The target is a CBS domain-containing protein from Gammaproteobacteria, and the sequence used here may be just one domain of it. The site is a stretch of loop and helix where acidic side chains alternate with hydrophobic ones and histidines. The binder is a nanobody of 113 residues, numbered sequentially along the chain rather than by an antibody scheme. All the structures and binding outcomes here are computed, and none is measured.

Target sequence: MLVSNYMTQSPVTIREDADYGTASDIMQTKNLHHLPVVDSAGEVIGILTRRDLQLAAQHFMEAPVEVSDVMHTPVMTATPDMNLVKAAEVMMENRIGCLPVLADDKQVIGMVTETDLFRALIDALDK

Starting nanobody: EVQLVESGGGVVQPGGSLRLSCVASRIIVSIRAMAWYRQTPGNQRDWLATIRRNGRLVYADSVKGRFTVSRDNAKNTVYLQMNSLRPEDTALYYCRDIRDGYWGQGTLVTVSS

In the starting model, the nanobody's CDR2 forms salt bridges from Arg52 to target Glu66 and Asp69, and from Arg56 to Glu66, while Arg53 lies against target Ser68 and Met71. Ala33 of CDR1 rests on target Asp69, and framework Trp47 covers target Ala63 and Pro64. In CDR3, Arg96 and Arg99 hydrogen-bond to target His59 and His72, respectively. Each mutant is built on, and compared with, the best design so far, which I call the template. Substitutions are always in the nanobody.

The first mutant is p.Ile98Lys, and its predicted effect is strongly negative. Ile98, in CDR3, only grazes target Asp69 and Val70, yet with lysine there the model cannot place the nanobody reliably. A nearby aspartate might seem to invite a positive charge, but the position probably becomes enclosed on binding, making it costly to strip water from a lysine.

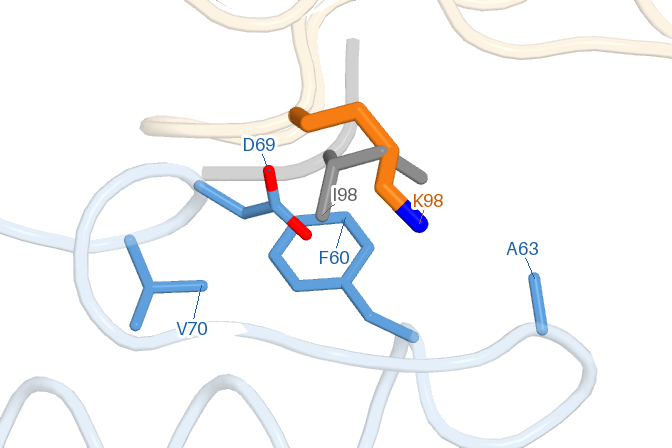
The p.Ile98Lys substitution, with the old side chain in gray, the new one in orange, and target Phe60, Ala63, Asp69 and Val70 in blue. Dashes in these pictures mark polar contacts in a single prediction; the description keeps to bonds found in a majority of the models.

For p.Ile31Thr/p.Val58Gly/p.Asp100Tyr, the predicted effect is neutral. Position 31 in CDR1 and position 58 in CDR2 give up faint contacts with target Thr73 and Pro64, while Tyr100 in CDR3 just reaches target His59. Elsewhere, Arg52 finds the backbone of target Pro64, Arg99 picks up target Asp52 and the Val70 backbone, and Arg53 leaves target Ser68. Gains and losses may cancel, and the starting design remains the template.

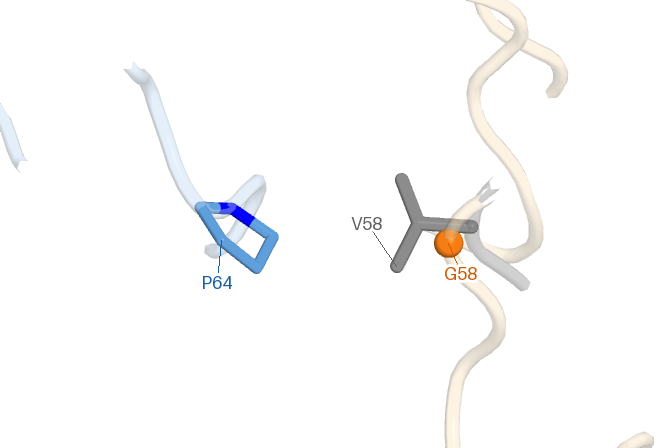
The p.Val58Gly substitution beside target Pro64.

With p.Ile31Leu/p.Ile98Leu/p.Arg99Lys, the predicted effect is positive. Leu31 has no persistent contact, and Leu98 leans lightly toward target His59, Phe60 and Ala63. Where Arg99 lay on target Val70 and bonded to His72, Lys99 hydrogen-bonds to the backbone of Val70 and Met71, whose carbonyls are natural partners for an ammonium group. Framework Tyr37 now bonds to the backbone of target Phe60 and lies against Met61, and Arg52 bonds to the Pro64 backbone, although Arg96 loses a hydrogen bond to His59. The nanobody seems better seated overall, but no single substitution can take the credit. All three enter the template.

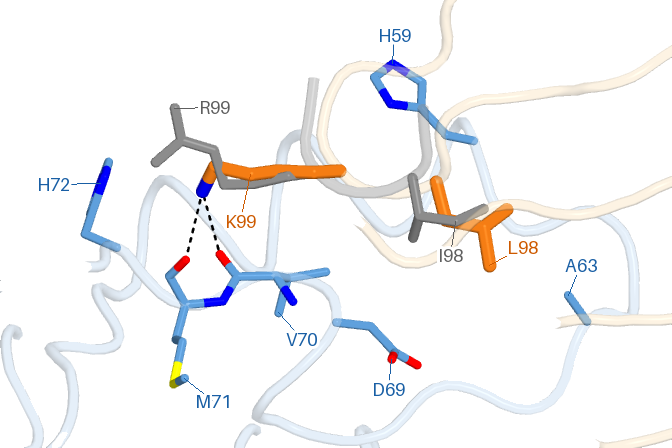
The p.Arg99Lys/p.Ile98Leu substitutions with target His59, Ala63, Asp69, Val70, Met71 and His72.

Next comes p.Arg52Leu/p.Lys99Ser/p.Gly101Gln, with a strongly negative predicted effect. No dependable complex emerges, so only the old contacts can guide us. Leucine cannot reproduce the salt bridges from Arg52 to target Glu66 and Asp69, and serine is probably too short for the backbone bonds of Lys99. Glutamine also adds bulk where Gly101 of CDR3 skims target His59. Any of these could contribute.

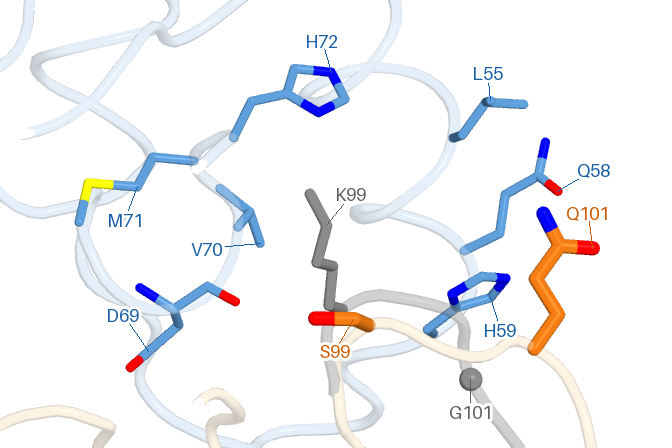
The p.Lys99Ser/p.Gly101Gln substitutions, drawn in the template's pose, with target residues including His59, Val70 and Met71.

The pair p.Thr50Val/p.Leu98Phe has a negative predicted effect. Position 50 in CDR2 exchanges a light touch on target Ala63 for one on Pro64. Phe98 sits more firmly than leucine, against target Phe60, Ala63 and Asp69, and Trp47 gains a hydrogen bond to the backbone of target Glu62. These added contacts do not explain the decline. The ring may fit awkwardly, or the threonine hydroxyl may be missed.

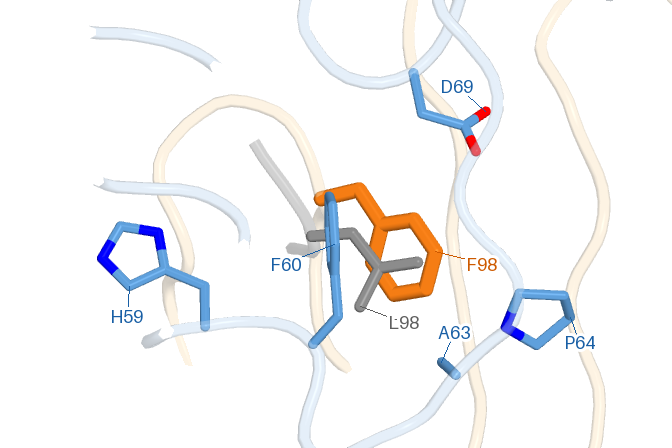
The p.Leu98Phe substitution among target His59, Phe60, Ala63, Pro64 and Asp69.

In p.Arg52Leu/p.Arg56Lys/p.Lys99Asn, the predicted effect is negative and large. The model settles on no convincing arrangement. Lysine keeps the charge with which Arg56 meets target Glu66, but position 52 can no longer pair with the acids, and asparagine lacks the reach and charge that Lys99 brings to the target backbone. Both mutants carrying Leu52 also alter position 99, so they cannot separate the two.

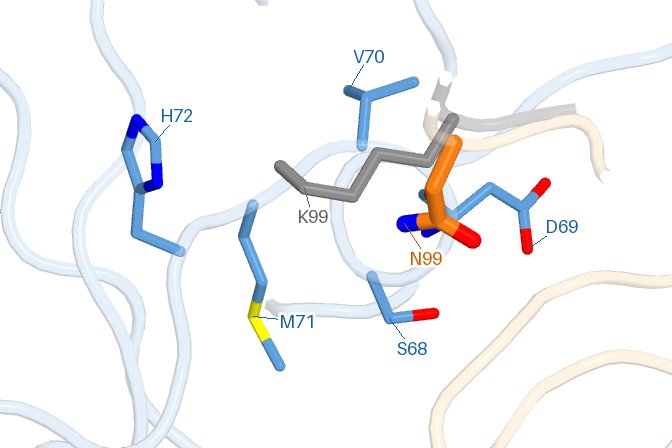
The p.Lys99Asn substitution, drawn in the template's pose, with target Ser68, Asp69, Val70, Met71 and His72.

On its own, p.Arg52Ser gives a strongly negative predicted effect. Arginine lies along target Glu66, pairs with both Glu66 and Asp69, and bonds to the Pro64 backbone, whereas serine merely brushes Asp69. New hydrogen bonds from the Arg53 backbone to target Asp69, and from Asn54 to target Ser68, do not compensate. This isolates position 52, and suggests that its long, charged side chain is an anchor whose loss could also account for the Leu52 results.

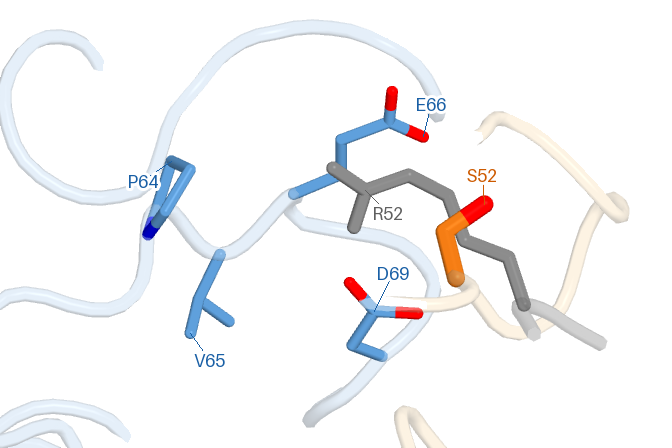
The p.Arg52Ser substitution facing target Pro64, Val65, Glu66 and Asp69.

The predicted effect of p.Thr50Phe is strongly negative as well. Threonine is only just in contact with target Ala63, while the ring presses on Pro64 and Val65, and the nanobody shifts. Tyr37 loses its hold on target Phe60 and Met61, and Arg96 trades its bond to the His59 backbone for another to the same residue. Extra packing from Arg52 and Lys99 does not make up the difference. The ring probably acts as a wedge, so a lightly contacting residue need not mark a cavity worth filling.

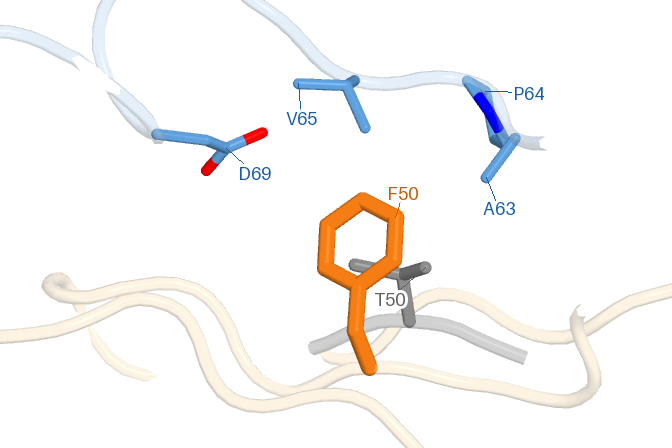
The p.Thr50Phe substitution next to target Ala63, Pro64, Val65 and Asp69.

For p.Arg56Val/p.Asp100Lys, the predicted effect is negative. Valine abandons the salt bridge to target Glu66 and finds no other partner. Lys100 hydrogen-bonds to target His59, but through its own backbone, so the new charge has no evident role. The lost ion pair is the likelier cause, though the two substitutions are not tested apart.

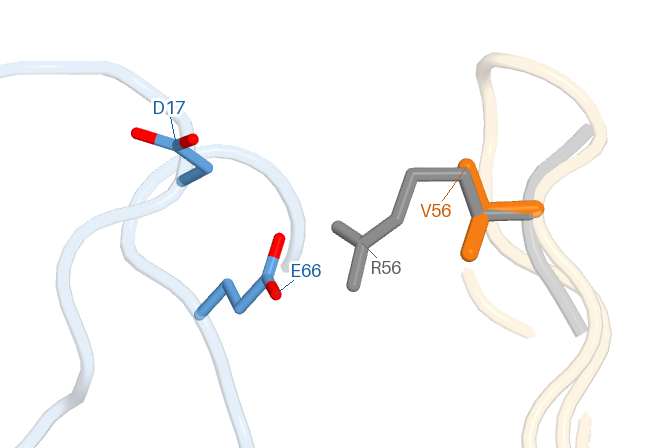
The p.Arg56Val substitution with target Asp17 and Glu66.

The mutant p.Leu98Ile/p.Lys99Pro also has a negative predicted effect. Ile98 keeps only glancing contacts, with target Val65 replacing Phe60. Pro99 sits loosely near target His59 and Asp69, and the bonds to the Val70 and Met71 backbone disappear. Proline has no hydrogen-bond donor and restricts the shape of CDR3, and either could matter.

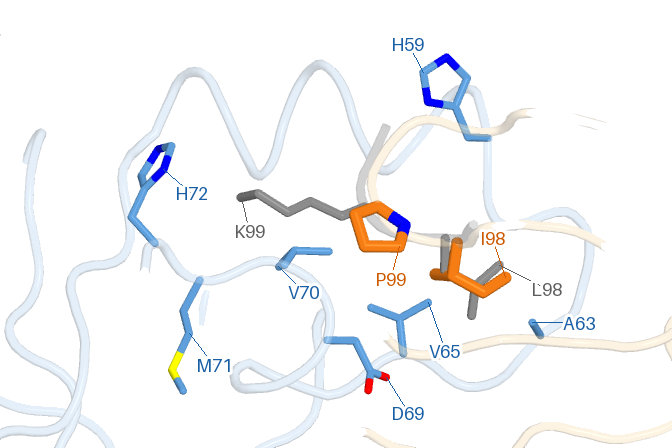
The p.Lys99Pro/p.Leu98Ile substitutions with target residues including His59, Val65, Asp69, Val70 and Met71.

With p.Arg52Thr/p.Arg56Asn/p.Leu98Ile, the predicted effect is strongly negative. The binding mode becomes too uncertain to read contacts from. Both arginines serving target Glu66 give way to short neutral residues, and the salt bridge to Asp69 goes too. Since the starting design docks with Ile98, the CDR2 substitutions are the more plausible cause: polarity alone seems no replacement for charge and reach.

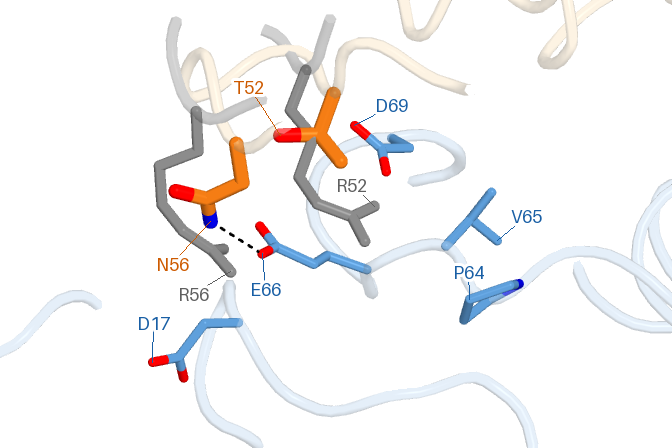
The p.Arg52Thr/p.Arg56Asn substitutions with target Asp17, Pro64, Val65, Glu66 and Asp69.

The combination p.Ala33Gly/p.Arg96Gln yields a positive predicted effect. Ala33 rests against target Asp69, whereas Gly33 makes a backbone-to-backbone hydrogen bond with it, perhaps because losing the methyl lets the chains approach. Gln96 keeps the bond to the target His59 backbone with less bulk and no charge. Around them, Leu31 settles on target Thr73, Arg53 forms a salt bridge with target Glu16, and the Leu98 backbone bonds to His59, while Lys99 lets go of the Met71 backbone. The gain belongs to the pair, and both are carried into the template.

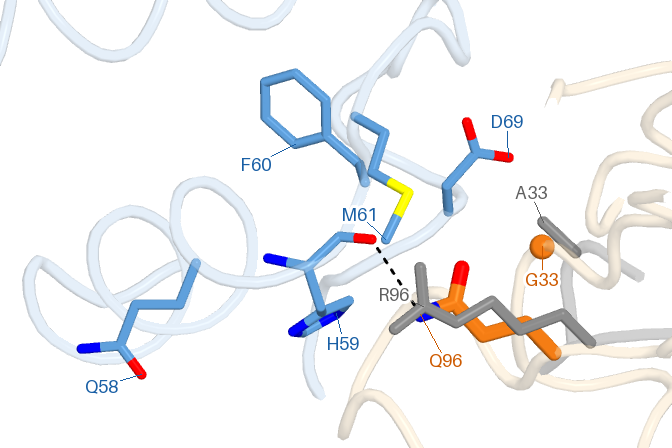
The p.Arg96Gln/p.Ala33Gly substitutions with target Gln58, His59, Phe60, Met61 and Asp69.

The reversion p.Lys99Arg is neutral in its predicted effect. In this template, Lys99 lies against target Val70 and His72 and hydrogen-bonds to the histidine, while arginine retains only the Val70 contact. Either long, basic side chain appears to serve, which hints that the earlier gain did not rest on lysine alone. The template keeps Lys99.

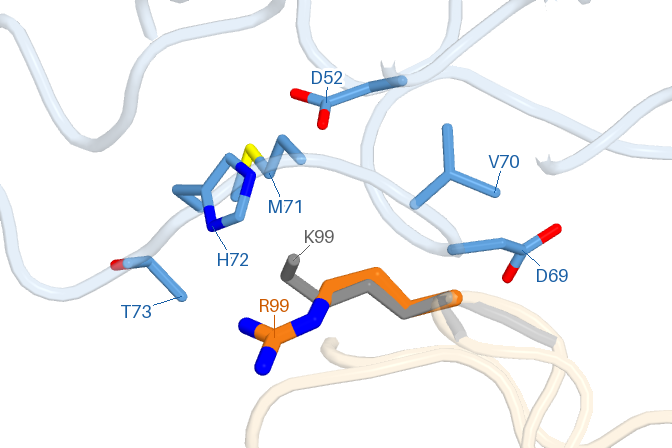
The p.Lys99Arg substitution with target residues including Asp52, Val70, Met71 and His72.

For p.Val58Asn, the predicted effect is negative. Val58 by now sits against target Pro64, and asparagine loses that contact. A proline ring offers a nonpolar face that suits valine better than an amide. Glycine was tolerated here earlier, but alongside other substitutions and when the contact was faint, so the valine may matter more in this template.

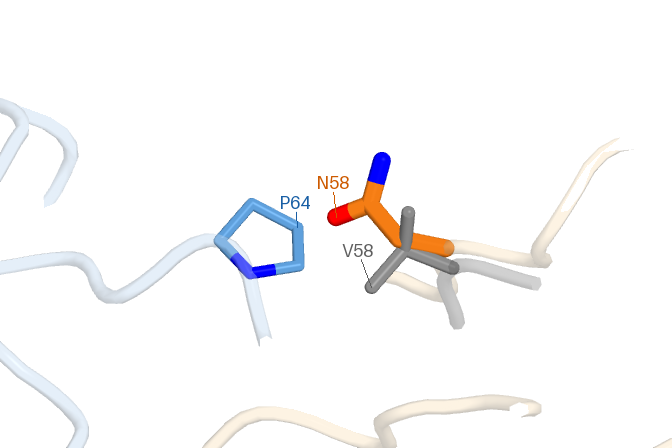
The p.Val58Asn substitution beside target Pro64.

A strongly negative predicted effect follows from p.Gln96Tyr/p.Asp100Lys/p.Gly101Leu. Tyr96 loses the bond to the target His59 backbone, Lys100 drifts out of contact, and the backbone bonds from positions 98 and 101 to His59 vanish. Leu101 does lie against target Leu55, Ala56 and His59, and Leu98 against Phe60. The added bulk may nonetheless keep CDR3 from fitting closely around the histidine.

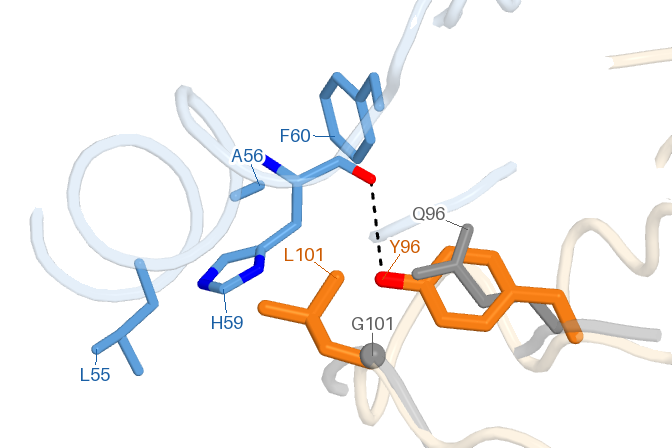
The p.Gly101Leu/p.Gln96Tyr substitutions with target Leu55, Ala56, His59 and Phe60.

For p.Leu31Arg/p.Arg53Asp/p.Gly101Asn, the predicted effect is again large and negative. The model finds no trustworthy placement. Asp53 would set a negative charge where arginine pairs with target Glu16 and lies over Ser68 and Met71, making repulsion a reasonable suspect. However, the contact of Leu31 with target Thr73 and the backbone bond of Gly101 to target His59 are also at stake.

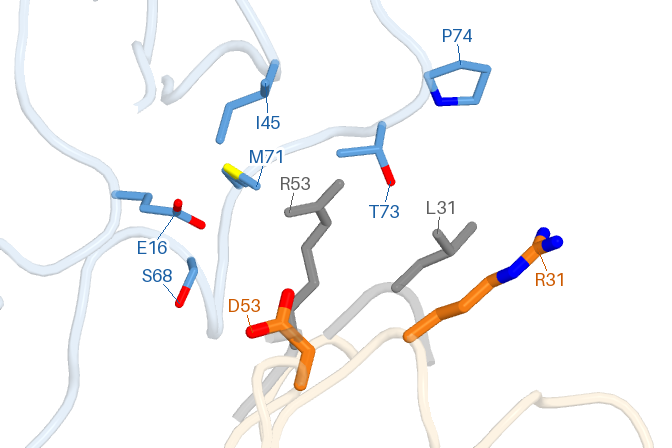
The p.Arg53Asp/p.Leu31Arg substitutions with target residues including Glu16, Ser68, Met71 and Thr73.

The substitution p.Leu57Thr has a positive predicted effect. Neither residue at this CDR2 position makes a lasting contact with the target, so the contacts offer no explanation. Threonine favors an extended backbone and might steady the segment bearing Arg56 and Val58, but that is conjecture. Thr57 joins the template.

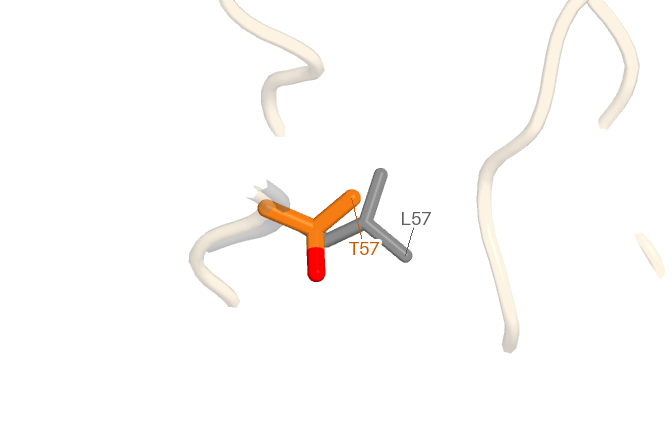
The p.Leu57Thr substitution, with no target residue near enough to be drawn.

The best design overall is therefore p.Ile31Leu/p.Ala33Gly/p.Leu57Thr/p.Arg96Gln/p.Ile98Leu/p.Arg99Lys. Its predicted binding is far better than that of the start, and its interface is modelled with confidence.

Final nanobody: EVQLVESGGGVVQPGGSLRLSCVASRIIVSLRGMAWYRQTPGNQRDWLATIRRNGRTVYADSVKGRFTVSRDNAKNTVYLQMNSLRPEDTALYYCQDLKDGYWGQGTLVTVSS

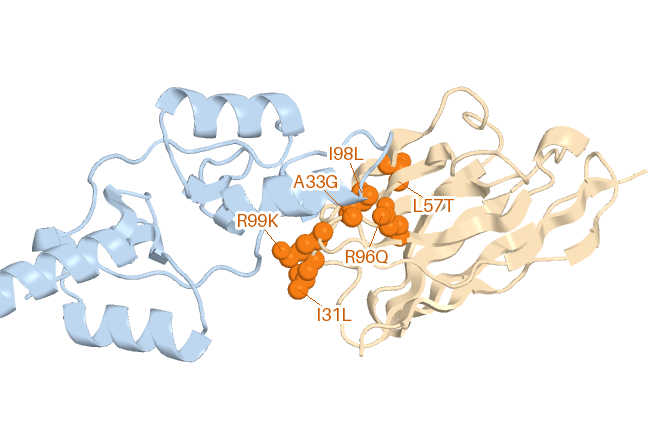
The whole final complex, with the target in pale blue, the nanobody in pale orange, and side chains that differ from the start as orange spheres.

What the predictions favor against this target is, above all, long basic side chains in CDR2. The clearest case is Arg52, spanning target Glu66 and Asp69, supported by Arg56 on Glu66 and Arg53 on Glu16. Position 99 suits lysine or arginine, and in the final model its lysine reaches target Asp52 and the Val70 backbone. Close backbone approaches are favored too, with Gly33 at target Asp69, Gln96 bonding to the His59 main chain, and glycine retained at 101, though none of these is tested alone.

The favored nonpolar contacts in the CDRs come from modest side chains: Leu98 on target Phe60 and Asp69, Val58 on Pro64, and Leu31 on Thr73. The framework adds Tyr37, Arg45 and Trp103 around target Met61, and Trp47 across Glu62 to Pro64, while its Asp46 remains near the like-charged Glu62, an untested weak spot. Threonine is preferred at 50 and, for unclear reasons, at 57. The predictions argue against removing or reversing the CDR2 charges, putting lysine at 98 or asparagine at 58, and shortening residue 99. They also discourage bulk at 50 and around target His59, even when it appears to add packing.